The binder, a nanobody, covers a surface made mostly of loops on a bacterial dinitrogenase iron-molybdenum cofactor biosynthesis domain-containing protein. This surface offers aromatic rings and prolines to pack against, with charged side chains among them.

Target sequence: MKVAIPIFGPRVSPRFDYAPGLLLFKLEDGKVVESEKFSLQAWDRLQRMQKLHDLGVQTLICGGIDGHSARILSDSGIRVIAWVAGEAEEAMRCFLRGKLRPGVELCPRCRRGQRRGRRFPWE

Starting nanobody: QVQLQESGGGLVQPGGSLRLSCAASGSSISIYVVGWYRQAPGKQREPVAISTSDGVTEYAEPVKGRFTISRDNAQNKVYLQMNSLKPEDTAVYYCWLLDYRRRSESWGQGTQVTVSS

Co-folded model of the target and the binder:
Amino acid sequence: MKVAIPIFGPRVSPRFDYAPGLLLFKLEDGKVVESEKFSLQAWDRLQRMQKLHDLGVQTLICGGIDGHSARILSDSGIRVIAWVAGEAEEAMRCFLRGKLRPGVELCPRCRRGQRRGRRFPWE
Amino acid sequence: QVQLQESGGGLVQPGGSLRLSCAASGSSISIYVVGWYRQAPGKQREPVAISTSDGVTEYAEPVKGRFTISRDNAQNKVYLQMNSLKPEDTAVYYCWLLDYRRRSESWGQGTQVTVSS
Repeated sequence: MKVAIPIFGPRVSPRFDYAPGLLLFKLEDGKVVESEKFSLQAWDRLQRMQKLHDLGVQTLICGGIDGHSARILSDSGIRVIAWVAGEAEEAMRCFLRGKLRPGVELCPRCRRGQRRGRRFPWE
Repeated sequence: QVQLQESGGGLVQPGGSLRLSCAASGSSISIYVVGWYRQAPGKQREPVAISTSDGVTEYAEPVKGRFTISRDNAQNKVYLQMNSLKPEDTAVYYCWLLDYRRRSESWGQGTQVTVSS
């Protein structure tokens, strides 16, 4: 399974359509077996969506995304987990535990087993 | 509903400095991710800098070490200090705010920065 995260530095990019970079994770048996980083700097919105398709992305974890783009991606078979704020590695860890939800702010202190509403305790 | 208004753009020589200001109204910026984007003629809008509600800042690579984002929560303003300006920095600069809880965002109208001799 392939999971993509549009990034700005180490963080999930606040906007999907303007993200300068992309992290691609390959999962086998619920574990990350490979990761790769791509530049998106030269690409417009349509080219970015086509890149996700060409890479075989099955799940997109992103920040803000307009409803039209989210619908296009979902209609093409990509699961979209949007409106995620925080570091990309934290988002990926929460996804692997089945705890990542849309509209969540990732909090490092919440990862230490403390539950907070929309946060992800990872146990 | 948050409304954003930029100011401080203008014409400057290479190597010069400008400070952009963004006044927010309608809500306190203290709980939002705020930032600056720019769009040069014929190019896509791109992120320049962000500031998270918990004080983390991130910068686009071309501006690291030259630009500094800051907030003034008391005056409800966001700033972008731009030093060592280059012709490549010529763009319309947009103040931006993300409310991830409401799944919404706000944009300012933009301010033009032109770096030319």

Numbering runs sequentially along each chain rather than by an antibody scheme. At the start, the nanobody's framework lies against target Phe8, Tyr18, Pro20 and Asp44. Its CDR2 loop meets target Phe8, Pro10, Arg11 and Pro14, while CDR3 reaches target Pro14, Arg15, Trp83 and Ala85.

None of these binders has been made or assayed, so every structure and outcome is a prediction. Each mutant is compared with its parent, the best design up to that point.

## Mutant 1

Q: Binder Tyr32 and Arg102 make no lasting contact, and Ser104 only grazes target Trp83. What does Tyr32→Ala/Arg102→Glu/Ser104→Thr do?

A: The ranking is essentially unchanged, and the parent stays. The new residues are just as peripheral. Binder Tyr100 and Arg103 gain hydrogen bonds to the backbones of target Val84 and Pro102, respectively, without evident benefit.

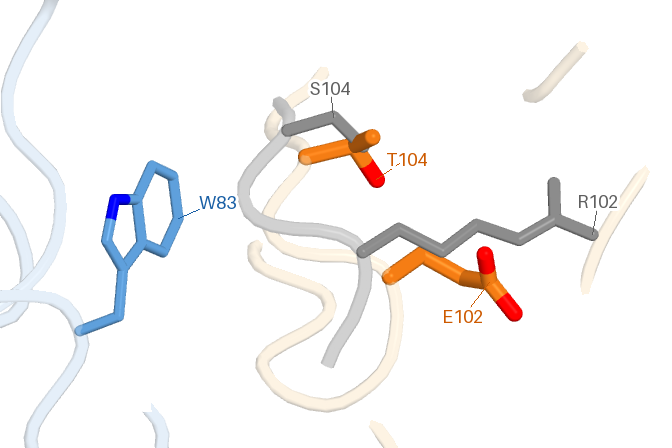
Ser104→Thr and Arg102→Glu with target Trp83, showing old side chains in gray, new ones in orange and the target in blue. These views use one predicted model apiece and draw its polar contacts as dashes; a bond that most other predictions lack is treated as absent in the text.

## Mutant 2

Q: Binder Tyr100 rests on target Ala85, and Ser104 skims target Trp83. How does Tyr100→His/Ser104→Leu fare?

A: It ranks far worse and cannot be placed reliably on the target. A smaller, more polar histidine may suit the patch around target Ala85 poorly, though Leu104 could also be responsible.

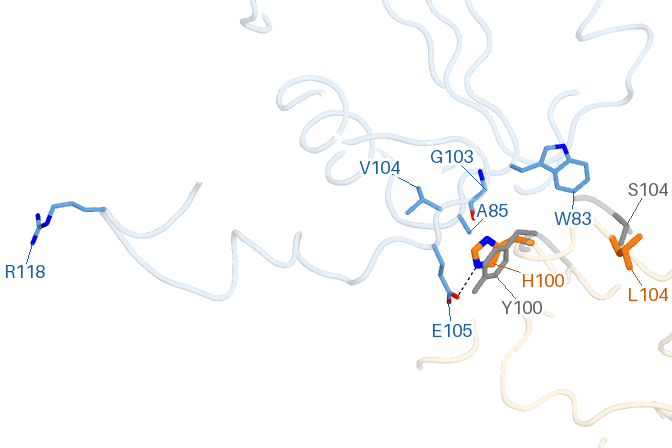
Tyr100→His and Ser104→Leu with target Trp83, Ala85 and Gly103.

## Mutant 3

Q: Binder Ile31 has no steady partner, Thr52 brushes target Arg11, and Glu58 lies against target Phe8, Pro10 and Arg11. What follows from Ile31→Gly/Thr52→Asn/Glu58→Ile?

A: Computed binding goes down, and the pose is uncertain. Removing an acid beside target Arg11 is a plausible cause, but it is not tested alone.

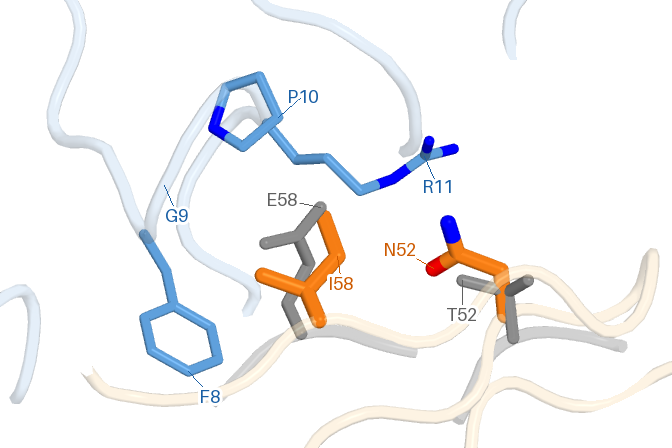
Glu58→Ile and Thr52→Asn with target Phe8, Gly9, Pro10 and Arg11.

## Mutant 4

Q: Binder Ile50 sits against target Phe8 and Pro14, Ser53 grazes target Glu105, and Arg103 leans on target Trp83. What about Ile50→Leu/Ser53→Phe/Arg103→Leu?

A: Predicted affinity decreases. No dependable pose shows why, although two of the substitutions alter side chains that meet target aromatic rings and might spoil that fit.

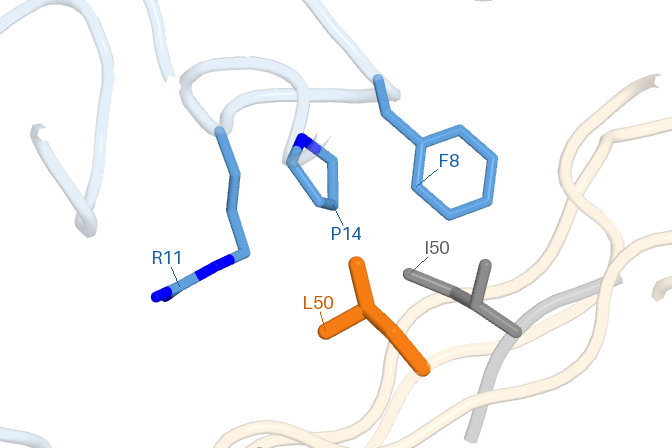
Ile50→Leu with target Phe8, Arg11 and Pro14.

## Mutant 5

Q: Binder Tyr32 and Asp99 lack stable contacts, while Thr52 just reaches target Arg11. How does Tyr32→Ala/Thr52→Ser/Asp99→Asn compare?

A: The mutant ranks worse, with no trustworthy placement. The parent's sparse contacts at these positions do not explain the loss.

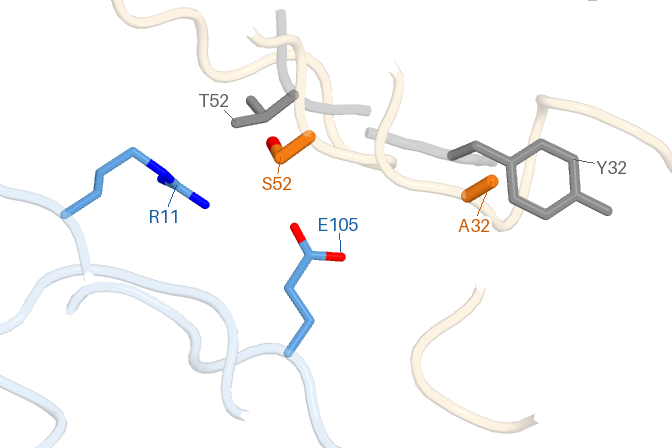
Thr52→Ser and Tyr32→Ala with target Arg11 and Glu105.

## Mutant 6

Q: The binder's own Glu105 lies against target Arg15 and forms a salt bridge with it. What happens with Glu105→Gln?

A: Predicted affinity decreases sharply, and the pose becomes unreliable. Glutamine keeps nearly the same shape but drops the charge, so this single substitution suggests that the salt bridge is an anchor.

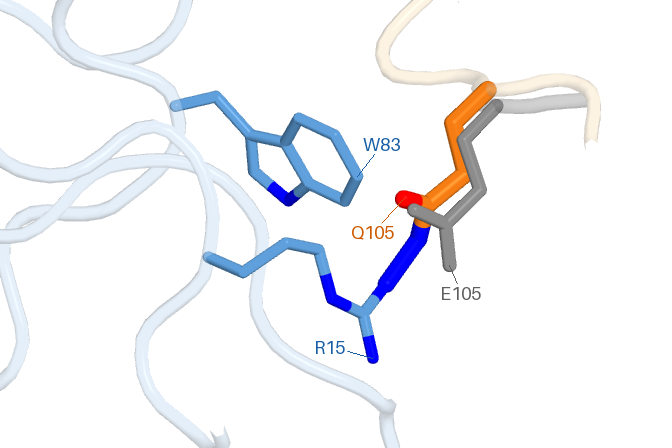
Binder Glu105→Gln with target Arg15 and Trp83.

## Mutant 7

Q: Binder Tyr100 contacts target Ala85. What is the effect of Tyr100→Leu?

A: The modelled interface improves, and this mutant becomes the parent. Leu100 touches target Gly103 as well as Ala85, although binder Leu98 loses contact with target Pro14. A compact aliphatic side chain probably fits against these small residues better than a phenol ring does.

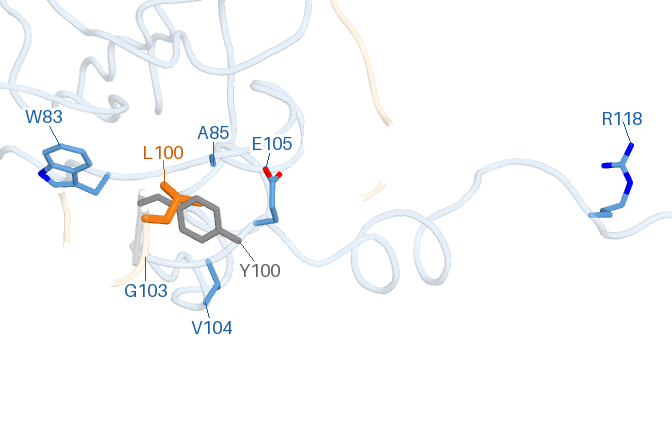
Tyr100→Leu with target Trp83, Ala85, Gly103 and Glu105.

## Mutant 8

Q: Binder Ser53 now has no steady partner, and Leu100 meets target Ala85 and Gly103. What does Ser53→Arg/Leu100→Phe bring?

A: Computed binding goes down steeply, leaving no credible pose. Returning a ring to position 100 may undo leucine's fit, but the two substitutions cannot be separated here.

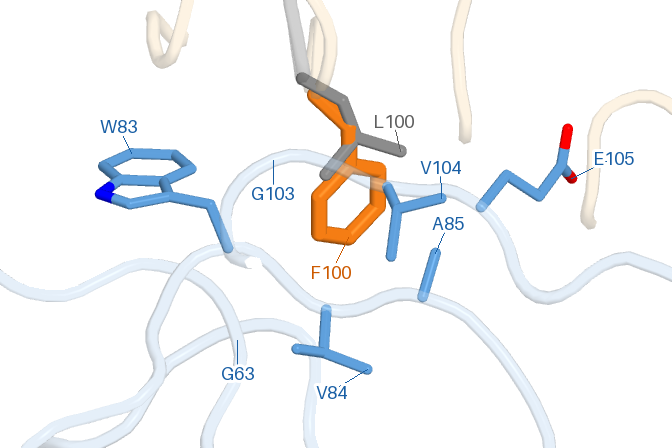
Leu100→Phe with target Trp83, Val84, Ala85 and Gly103.

## Mutant 9

Q: Binder Thr52 lightly touches target Arg11 and Glu105. Where does Thr52→Ala rank?

A: It ranks about level with the parent, which is kept. Alanine makes the same glancing contacts, and binder Ser53 gains hydrogen bonds to target Glu105. The threonine hydroxyl appears dispensable.

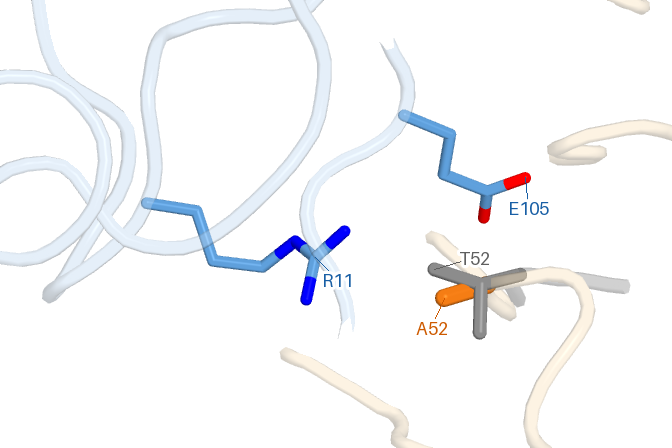
Thr52→Ala with target Arg11 and Glu105.

## Mutant 10

Q: Binder Ser53 and Asp99 hold no lasting contacts, whereas Leu100 rests on target Ala85 and Gly103. What results from Ser53→Arg/Asp99→Asn/Leu100→Phe?

A: It ranks far worse, and its placement is uncertain. Adding Asn99 does not rescue the pair from mutant 8, and the ring at position 100 remains a suspect.

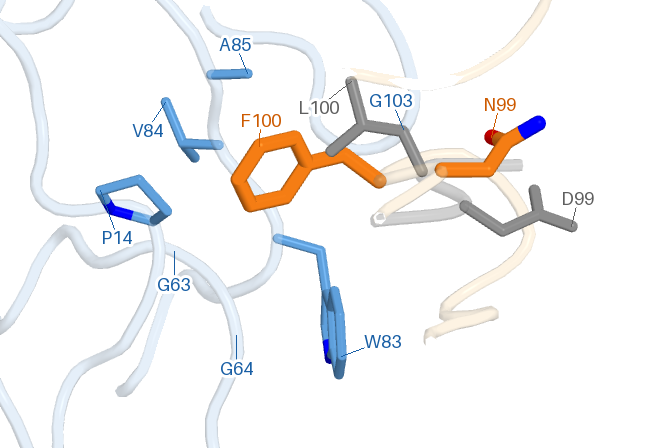
Leu100→Phe and Asp99→Asn laid onto the parent's pose, with target Pro14, Trp83, Ala85 and Gly103.

## Mutant 11

Q: Binder Thr52 skims target Arg11 and Glu105, while Ser53 and Asp54 engage nothing consistently. How does Thr52→Glu/Ser53→Arg/Asp54→Ile fare?

A: Predicted affinity increases, and all three substitutions carry forward. Glu52 forms a salt bridge with target Arg11, despite lying near the like charge of target Glu105. Arg53 lies along that glutamate, making a salt bridge and a backbone hydrogen bond. Ile54 meets target Cys107, and binder Val56 settles against target Arg11.

Complementary charges and added nonpolar contact probably help, though no single substitution can be credited. Arg53 is evidently acceptable in this setting, which casts more suspicion on Phe100 in mutants 8 and 10.

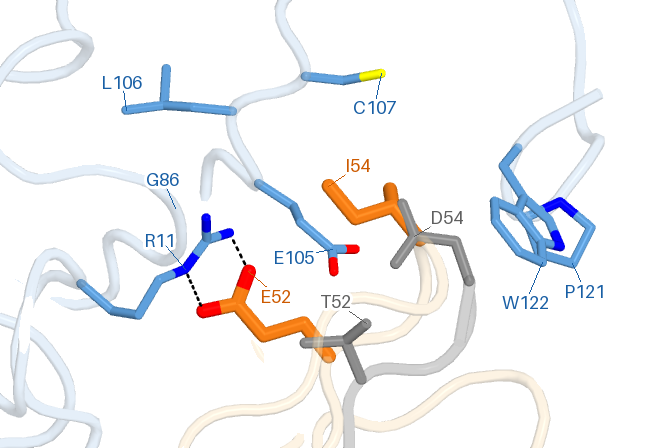
Thr52→Glu and Asp54→Ile with target Arg11, Glu105 and Cys107.

## Mutant 12

Q: In this parent, binder Asp99 grazes target Trp83, and Leu100 contacts target Trp83, Ala85, Gly103 and Glu105. What does Asp99→Asn/Leu100→Phe do?

A: The modelled interface deteriorates. Phe100 keeps target Trp83 and Ala85 but trades Gly103 and Glu105 for Gly63 and Val84, while Asn99 brushes target Glu123. Binder Glu52 gains packing against target Arg11, but Arg53 loses its backbone hydrogen bond to target Glu105. The ring may loosen the hold on that glutamate's loop.

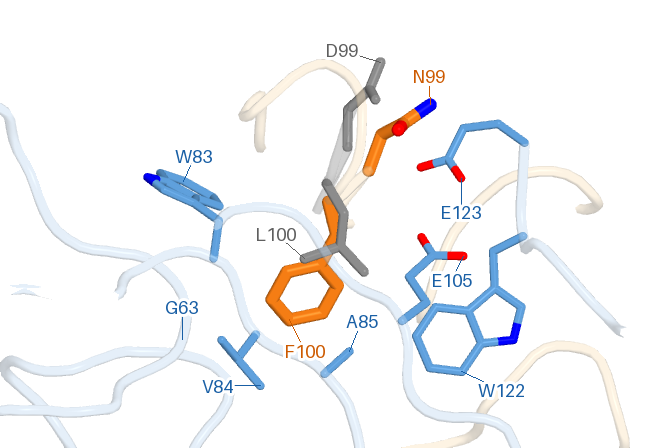
Leu100→Phe and Asp99→Asn with target Gly63, Trp83, Val84, Ala85 and Glu123.

## Mutant 13

Q: Binder Ile54 touches target Cys107, and Glu58 runs along target Phe8 through Arg11. What comes of Ile54→Gly/Glu58→Asp?

A: Computed binding goes down. Gly54 has no stable contact, Asp58 no longer reaches target Gly9, and binder Val56 leaves target Arg11. That arginine gains a salt bridge from Asp58 and packing from binder Glu52, apparently too little to offset the losses.

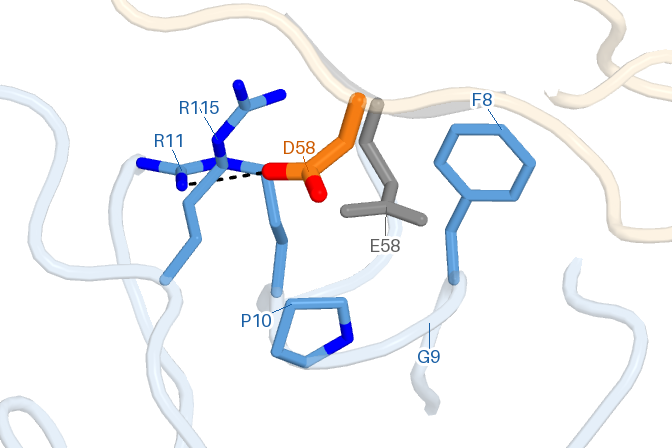
Glu58→Asp with target Phe8, Gly9, Pro10 and Arg11.

## Mutant 14

Q: Binder Arg53 holds target Glu105 through packing, a salt bridge and a backbone hydrogen bond, while Ser104 skims target Trp83. What about Arg53→Phe/Ser104→His?

A: Predicted affinity decreases greatly. Phe53 keeps the packing and hydrogen bond, and His104 stays marginal. The missing salt bridge is the likeliest cause, although histidine's share is not isolated.

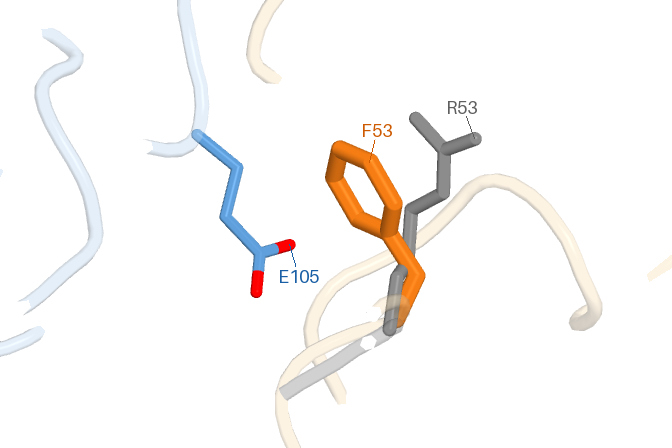
Arg53→Phe with target Glu105.

## Mutant 15

Q: Binder Arg53 pairs with target Glu105, and Leu98 rests on target Trp83. How does Arg53→Pro/Leu98→Tyr compare?

A: It ranks far worse, without a reliable pose. Proline lacks both arginine's charge and a backbone NH, and tyrosine may crowd position 98; either could contribute.

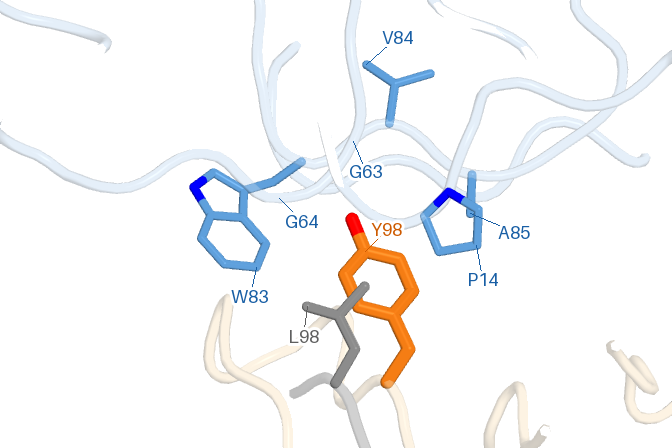
Leu98→Tyr with target Pro14, Gly63, Gly64 and Trp83.

## Mutant 16

Q: Binder Arg53 engages target Glu105, while Tyr59 and Asp99 only brush target Phe8 and Trp83, respectively. What follows from Arg53→Pro/Tyr59→Phe/Asp99→Leu?

A: The modelled interface deteriorates severely. The new residues merely graze target Phe120, Phe8 and Pro121, in that order, and binder Glu58 stops packing against target Arg11. Every mutant that removes Arg53 ranks far worse, which points to its pairing with target Glu105.

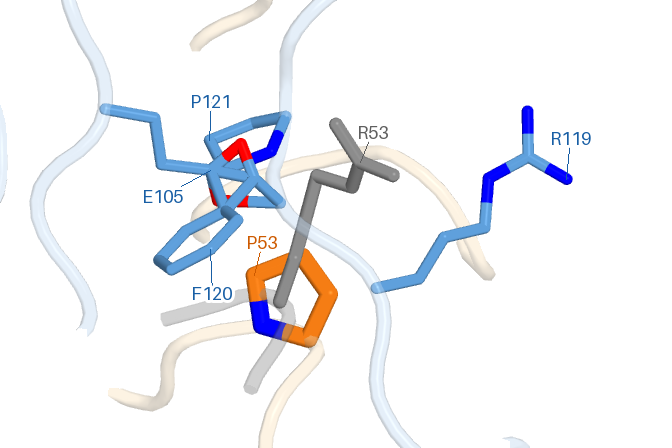
Arg53→Pro with target Glu105, Phe120 and Pro121.

## Mutant 17

Q: Binder Leu98 lies against target Trp83, which Asp99 touches only lightly. What is the effect of Leu98→Gly/Asp99→Asn?

A: Computed binding goes up, and both substitutions are kept. Gly98 makes no steady contact, and Asn99 still just grazes target Trp83. The gains lie elsewhere: binder Ile54 adds packing and a backbone hydrogen bond to target Glu105, and Arg103 meets target Pro102. Glycine may give the loops room to settle. Asn99 also appears in mutants that rank worse, but neither substitution is tested alone.

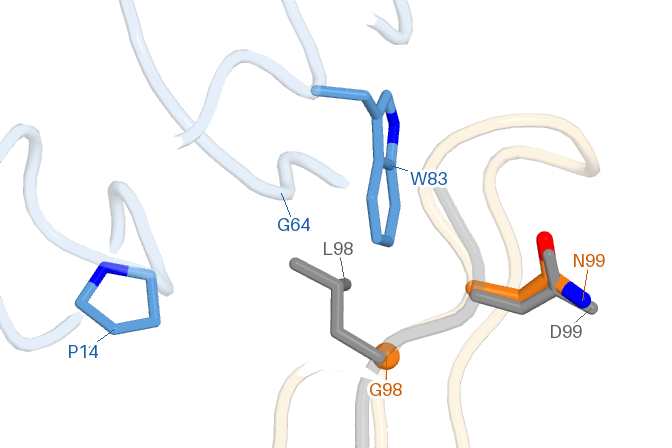
Leu98→Gly and Asp99→Asn with target Pro14, Gly64 and Trp83.

## What the predictions favor

Mutant 17 is the best design overall. It carries Thr52→Glu/Ser53→Arg/Asp54→Ile/Leu98→Gly/Asp99→Asn/Tyr100→Leu, ranks far better than the start, and has a confidently predicted interface.

Final nanobody: QVQLQESGGGLVQPGGSLRLSCAASGSSISIYVVGWYRQAPGKQREPVAISERIGVTEYAEPVKGRFTISRDNAQNKVYLQMNSLKPEDTAVYYCWLGNLRRRSESWGQGTQVTVSS

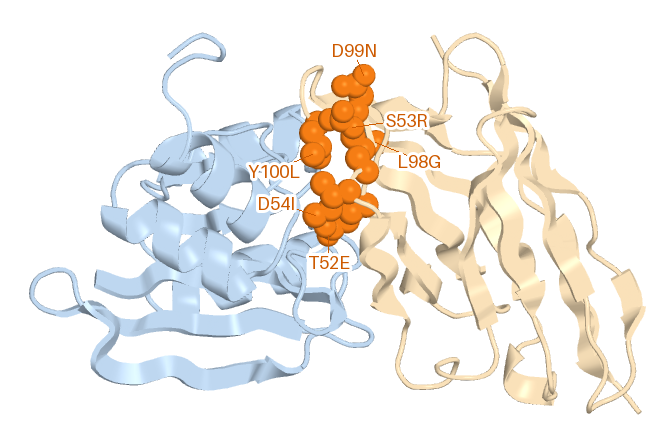
The final complex, with the target in pale blue, the binder in pale orange and side chains that differ from the start as orange spheres.

The predictions favor matched charges. The clearest case is an acid at binder position 105 facing target Arg15. Combined substitutions also support arginine at 53 facing target Glu105 and, less directly, glutamates at 52 and 58 beside target Arg11.

For packing, they favor leucine at binder position 100 against target Ala85 and Gly103, and probably isoleucine at 54 against target Cys107. Glycine at 98 does well together with asparagine at 99. Binder Tyr37, Pro47, Ile50, Trp96 and Trp107 cover the patch formed by target Phe8, Pro14, Arg15 and Tyr18, while binder Arg103 stays on target Trp83.

The changes to avoid are neutralizing binder Glu105 and, judging from combined substitutions, replacing Arg53, stripping the side chain from position 54, or putting phenylalanine or histidine at 100.